The target is an NADPH-dependent FMN reductase-like domain-containing protein from Pseudomonadota.

Target sequence: MAEPAPRCLLVVWHSLTGATAAAVDALCAGAREQGGDGLQVRAVPARDAGAADVLACDALVLATPETLGSISGLMKDFLDRSYYPLLDQCPGLPLGLVVVAGSDGEPTVQQLGRVATGLRWRQVCAPLRLCTRAQSMQAILAPKQLSAQQQAQAHEWGATLGAGLVLGVF

Starting minibinder sequence: SPKELVDEAEREDIASIESFIAFLRKLMAAARALGAGSPRSLRLERKIRKLGREQGRDPRAAHDLIEELRQ

The predicted pose of the binder on its target:
């Protein structure tokens, strides 16, 4: 008679040029599609997120652009503000990583992996790594866009997480 | 069709958590194709969720569920 509370997927994100925001929109749509009424998806900008948000979720996604080979400044700020309040508080928290880069993204994935180890979070799927690859100065300076295929990739990635949560896999 | 969806699910290599979730998603689609919202579909969906919570520890449960979906 009482329905169980929906599982909560928290997406903490930062975007500089729009591409990471587009990936977040797509992955949230995929997760909602698979999760239906069993899933609440909360997308919170990194500047507005804190440890209390993390402690209230059932799974976490960190979505950041790669800037200068690393986690973006506002994502790092969120992690720095959250480290001591979260230490030893959520071991095993399911984690997904999203990195949007020009041409690489792997250094940022590794950096986030070290954070996950320190907080004892559990990566439950392969990181989503998307490269935008600007070809001209006009493309470099323009707002970045994801291709339809990249949006579909993010959508399917989010669907996998949403399904995993509502089917009890994590 | 439900039979085609079950055949696709059986071909999943469930060596990773992603492929296990893909397997379960295909089973859910097969169950719903038998009549979404029907008592049969809802019963099968509950069994699929149980298989997910148990993370496939009992391979007989997966086999029995596949055979049930084929009928």

Every structure and binding effect described here is computed rather than measured.

The first step makes four swaps in the binder: E18D, I21N and R25S in helix 1, and I48V in helix 2. Glu18 meets target Cys125 and hydrogen-bonds to the Ala126 backbone, while Ile21 covers target Thr160, Ala163, Gly164 and Val169. Arg25 hydrogen-bonds to target Gln34 and forms a salt bridge with Glu156, and Ile48 grazes target Leu167. When introduced together, the swaps severely impair predicted binding. No reliable bound arrangement emerges, plausibly because nonpolar packing and a charge pair are removed at once. The starting design remains the parent sequence.

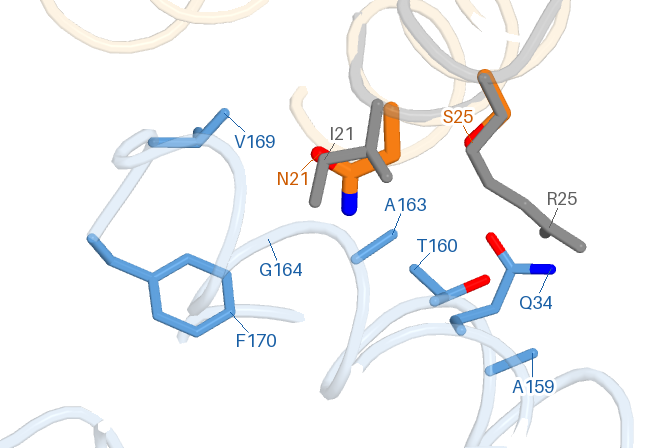
I21N and R25S overlaid on the parent pose near target Gln34, Thr160, Ala163 and Val169, with old side chains gray, new ones orange and target residues blue. Each close-up shows one of several predicted models, with close polar atoms joined by dashes; the discussion ignores those that don't recur across predictions.

The next step pairs E18K with I21T, changing the glutamate beside target Cys125 and the isoleucine spanning the target's Thr160 and Val169. So altered, the binder is predicted to bind much less readily. Lys18 only brushes target Thr160, Thr21 keeps just target Thr160 and Ala163, and binder Ile17 loses target Val169. Threonine may be too small and polar for this patch, though the charge reversal could also contribute.

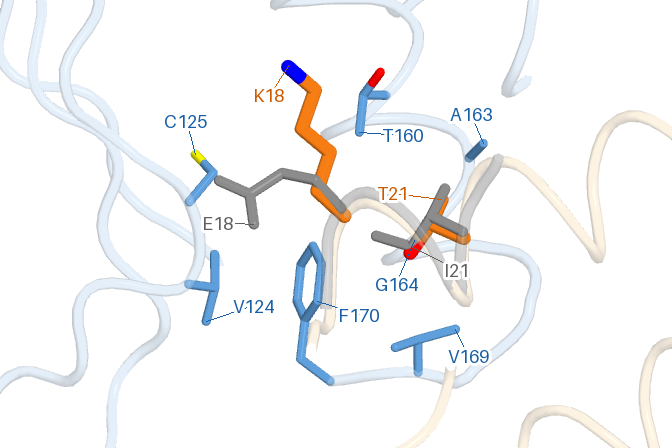
I21T and E18K with target Cys125, Thr160, Ala163 and Val169.

In helix 2, G52Y and R53L replace residues that lightly touch target Leu167 and Gly168, with Gly52 also near target Val169. Put simply, the pair makes the modelled binder stick far less tightly. The complex cannot be placed with confidence. One possibility is that a tyrosine ring finds no room where glycine lets the helix approach the target loop.

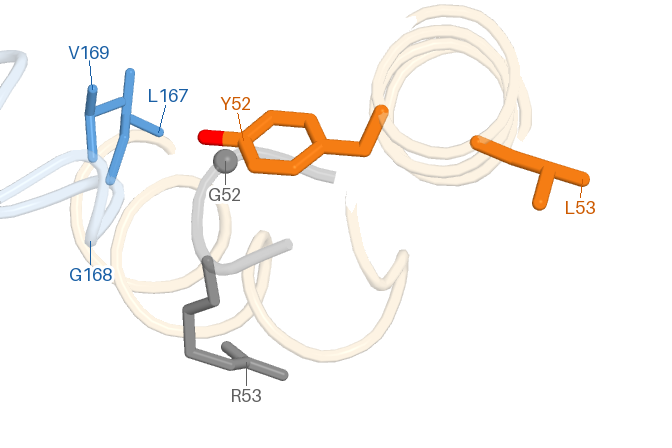
R53L and G52Y overlaid on the parent pose beside target Leu167, Gly168 and Val169.

F20L and R49Y alter both helices, where Phe20 rests on target Val169 and Arg49 lies against target Leu167. Following these swaps, the complex shows greatly impaired predicted binding. There is no dependable structure to inspect. A rigid tyrosine may substitute poorly for arginine's flexible stem, but the loss of the ring at position 20 cannot be separated from that.

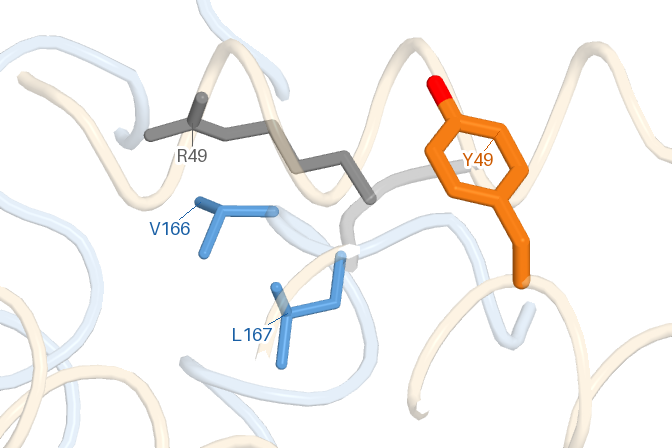
R49Y overlaid on the parent pose beside target Val166 and Leu167.

R25I comes with G52S, changing the arginine that engages target Gln34, Ala163 and Glu156 and the glycine beside target Gly168. In this step, the swaps render the binder much less sticky in the prediction. Its position on the target is uncertain. Isoleucine can supply neither the hydrogen bond nor the salt bridge, and even a serine might crowd the loop.

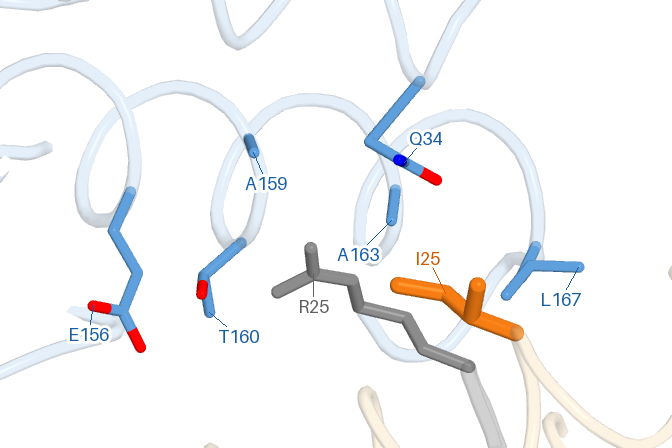
R25I with target Gln34, Glu156 and Ala163.

The next step combines I21F, R25T, G52T and R53L. The old helix 1 residues converge on target Ala163, and the helix 2 pair skims target Leu167 and Gly168. The computed consequence is that binding worsens sharply. No trustworthy contacts are available, but the result suggests that keeping position 21 hydrophobic is not enough when its shape and the other three side chains change.

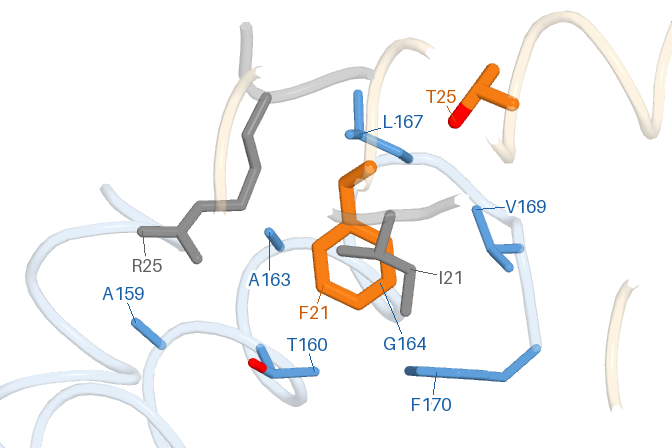
I21F and R25T with target Thr160, Ala163, Gly164 and Val169.

I17V, I21L and I48L exchange aliphatic side chains, alongside R25N. In the parent sequence, Ile17 and Ile21 share target Val169, Ile48 grazes target Leu167, and Arg25 pairs with target Glu156. Introduced into this binder, the set is expected to impair binding heavily. The model finds no convincing fit. Asparagine, short and neutral, probably cannot do arginine's job, and the aliphatic changes may disturb packing as well.

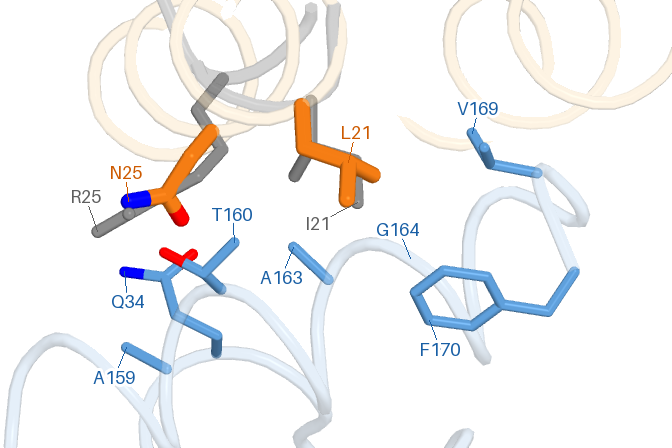
I21L and R25N with target Gln34, Thr160, Ala163 and Val169.

F20M replaces the ring on target Val169, and E67M replaces a helix 2 glutamate that has no lasting target contact. Carrying both, the binder is predicted to bind more readily. Met20 keeps target Val169, and Met67 reaches target Arg120. Binder Ile14 gains target Gln123 and Cys125, and binder His63 gains target Arg122, although Ile17 gives up target Val169. Methionine can lie along an arginine's hydrocarbon stem, so a broader interface is a likely reason, but neither swap is tested alone. This variant becomes the parent sequence.

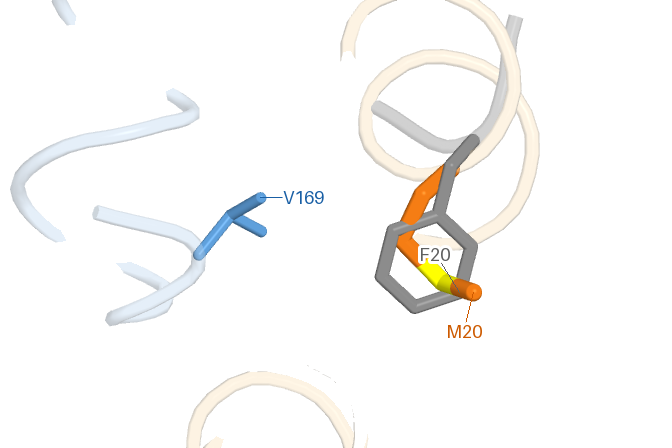
F20M with target Val169.

I17L and G56Y follow. Binder Ile17 now sits against target Val124 and Phe170, while Gly56 just reaches target Val169. Put simply, these swaps make the binder stick less tightly in the model. Leu17 holds target Val124 but not Phe170, and Tyr56 finds no steady partner. Binder His63 adds a hydrogen bond to the target Trp121 backbone, which apparently does not compensate. Leucine's different branching may suit this spot less well.

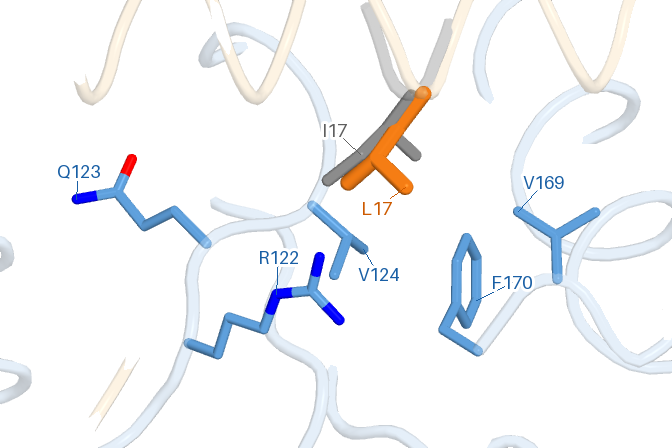
I17L with target Val124, Val169 and Phe170.

R25M and D64L replace the arginine linked to target Gln34 and Glu156 and a helix 2 aspartate at the edge of target Arg120. Following this step, computed binding is strongly impaired. Met25 still lies against target Gln34 and Ala163, but without the hydrogen bond or salt bridge, suggesting that packing alone is insufficient there. Leu64 makes no stable contact, and binder His63 and Met67 lose target Arg122 and Arg120, so the cost may be shared.

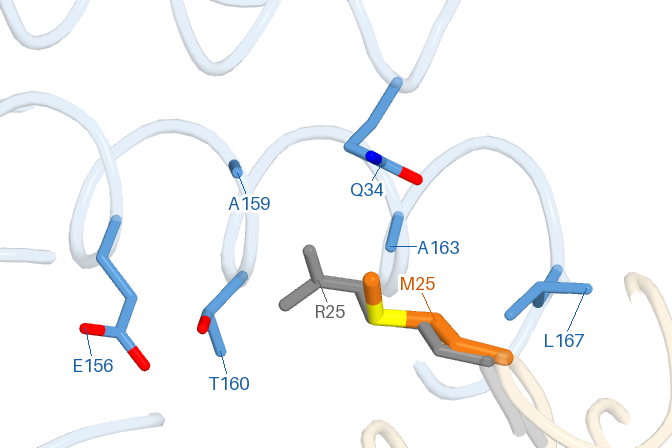
R25M with target Gln34, Glu156 and Ala163.

R25Y and G52M change the partner of target Glu156 and the glycine facing target Leu167, Gly168 and Val169. Here the swaps render the modelled binder far less sticky. No credible complex results. Tyrosine lacks the positive charge and methionine needs more space than glycine, and either could account for the loss.

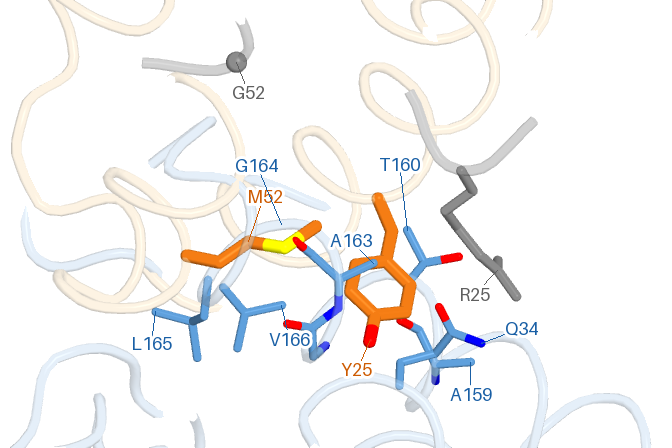
R25Y and G52M overlaid on the parent pose near target Gln34, Ala163, Gly164 and Val166.

I14L changes the helix 1 residue lying on target Gln123 and Cys125, while R57S changes a helix 2 residue with no regular target partner. The consequence for predicted binding is that it worsens greatly. Neither new residue holds a target contact, and binder His63 and Met67 leave target Arg122 and Arg120, though binder Gln55 gains a hydrogen bond to the target Val169 backbone. Packing at position 14 may steady this whole side of the interface, but an indirect effect of R57S remains possible.

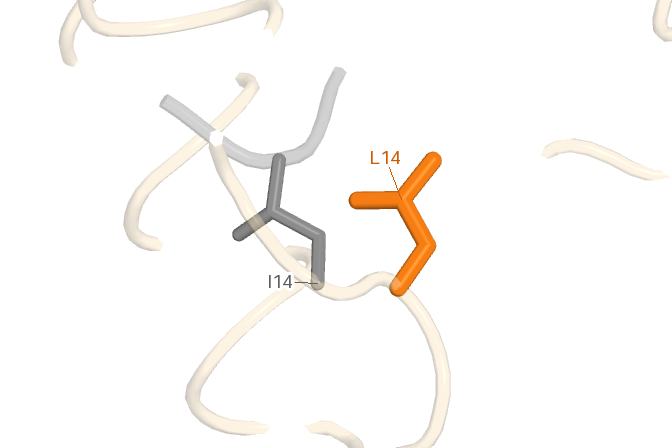
I14L, with the old binder overlaid on the new pose and no target residue near enough to draw.

R49K and R53L replace two helix 2 arginines, the first lightly touching target Val166 and Leu167, the second target Leu167 and Gly168. When introduced, they have essentially no effect on predicted binding. Lys49 settles on target Leu167, while Leu53 meets target Gly168 and makes a backbone-to-backbone hydrogen bond with Leu167. Binder His63 also bonds to the target Trp121 backbone. The added contacts bring no clear gain, and the parent sequence stays. This tolerance of Leu53 points toward G52Y as the trouble in their earlier pairing.

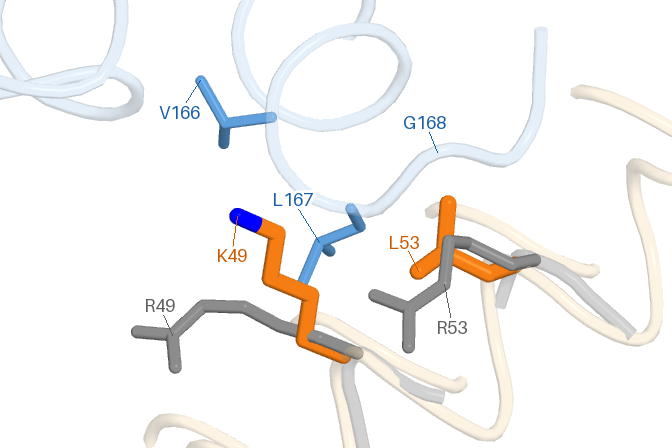
R53L and R49K with target Val166, Leu167 and Gly168.

P2H and S16A change helix 1 residues that have no consistent contact with the target. With this pair, the binder is expected to bind more readily. His2 and Ala16 likewise stay off the target. Elsewhere, binder Arg53 gains target Gly168, Arg60 gains target Arg122, and Leu24 loses target Leu167. Direct contacts do not explain the result, although alanine's preference for helices may play a part. Both swaps enter the parent sequence.

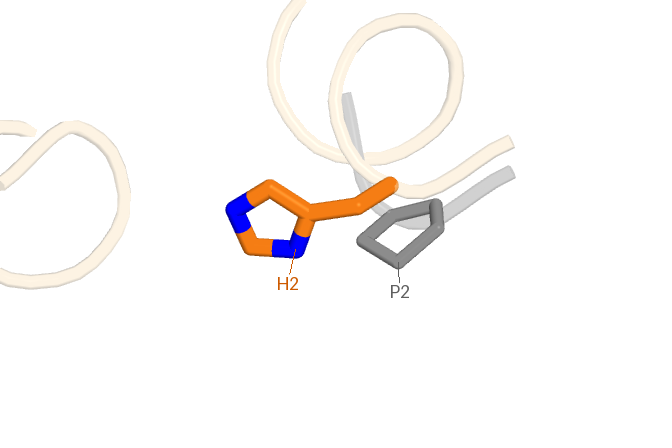
P2H, with no target residue near enough to draw.

R25H, G56W, H63E and Q71W come together. Arg25 engages target Gln34 and Glu156, His63 leans on target Arg122, and Gly56 and the terminal Gln71 brush target Val169 and Arg120, respectively. Put simply, the four make the binder stick much less tightly in the prediction. Its placement is unresolved. Histidine is shorter than arginine and mostly neutral, so a lost salt bridge is a reasonable suspect among several.

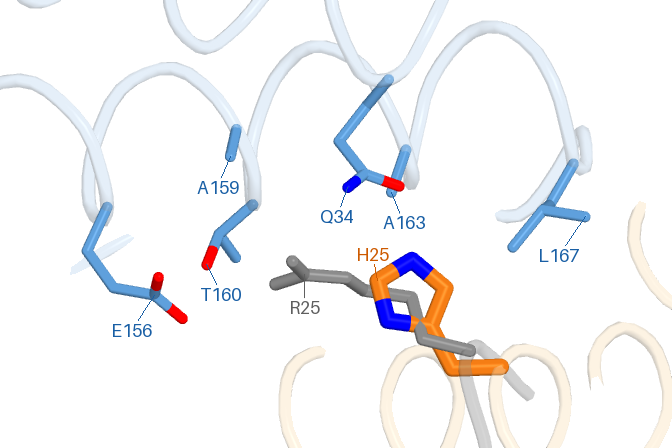
R25H with target Gln34, Glu156 and Ala163.

Another step brings R11E, I14F, M20F and P59F. Arg11 has no steady target partner, Ile14 lies on target Gln123 and Cys125, Met20 meets target Val169, and Pro59 in helix 2 grazes target Arg122. Following these swaps, the complex shows improved predicted binding. Phe14 spreads across target Gln123, Val124, Cys125 and Ala126, while Phe59 and the restored Phe20 both press on target Val169. Glu11 stays clear. Binder Leu24 and Met28 regain target Leu167, and binder Glu18 loses target Cys125 and Ala126. Broad aromatic faces probably cover these loops better, though no single swap can take the credit. All four are kept.

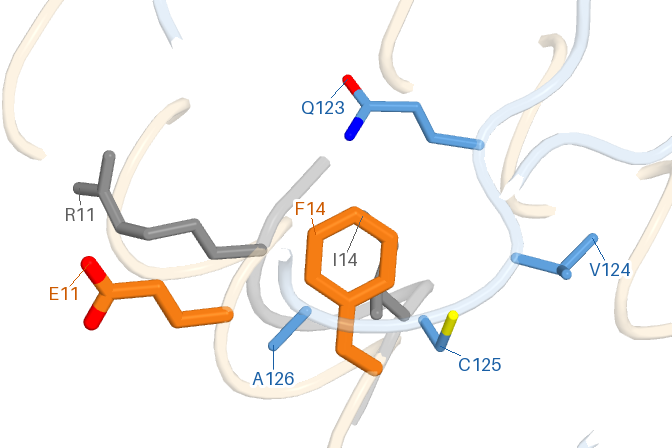
I14F and R11E with target Gln123, Val124, Cys125 and Ala126.

This variant is the best overall and is predicted to bind far better than the starting design. It differs by P2H, R11E, I14F, S16A, P59F and E67M, with position 20 back at phenylalanine.

Final sequence: SHKELVDEAEEEDFAAIESFIAFLRKLMAAARALGAGSPRSLRLERKIRKLGREQGRDFRAAHDLIMELRQ

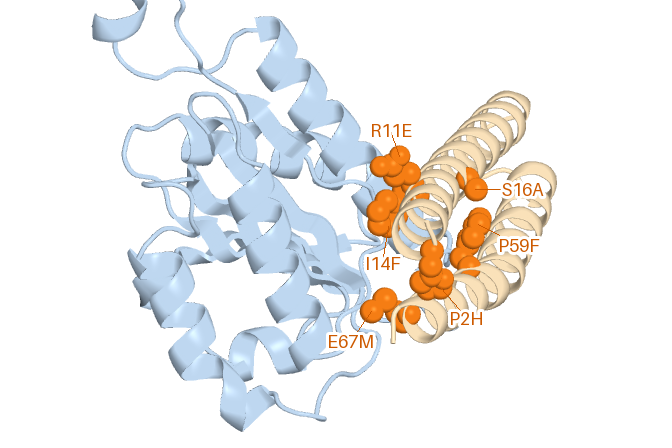
The whole final complex, with the target pale blue, the binder pale orange and side chains that differ from the start as orange spheres.

The predictions favor a largely hydrophobic binder face with a charged anchor at one side. In the confidently modelled final interface, helix 1 carries most of it. Ile21 covers target Thr160, Ala163, Gly164, Val169 and Phe170, and Ile17 also meets target Phe170. Leu24 and Met28 supply nonpolar packing for target Leu167, while Arg25 provides the length and positive charge to engage target Gln34 and Glu156. An aromatic ring suits binder position 14, over the target loop from Gln123 to Ala126, and large nonpolar side chains suit positions 20 and 59, around target Val169. Helix 2 lines the rim, with Arg49 on target Leu167, Arg53 on target Gly168, and His63 and Arg60 on target Arg122, despite the like charges of that arginine pair.

The predictions disfavor replacing binder Arg25 or Ile21, adding a side chain at Gly52 or a bulky ring at Gly56, and treating leucine as interchangeable with isoleucine at positions 14 and 17. Every such variant has weaker computed binding, but each also carries other swaps, so these cautions are inferences, best supported at positions 21, 25 and 52, where the pattern recurs most often.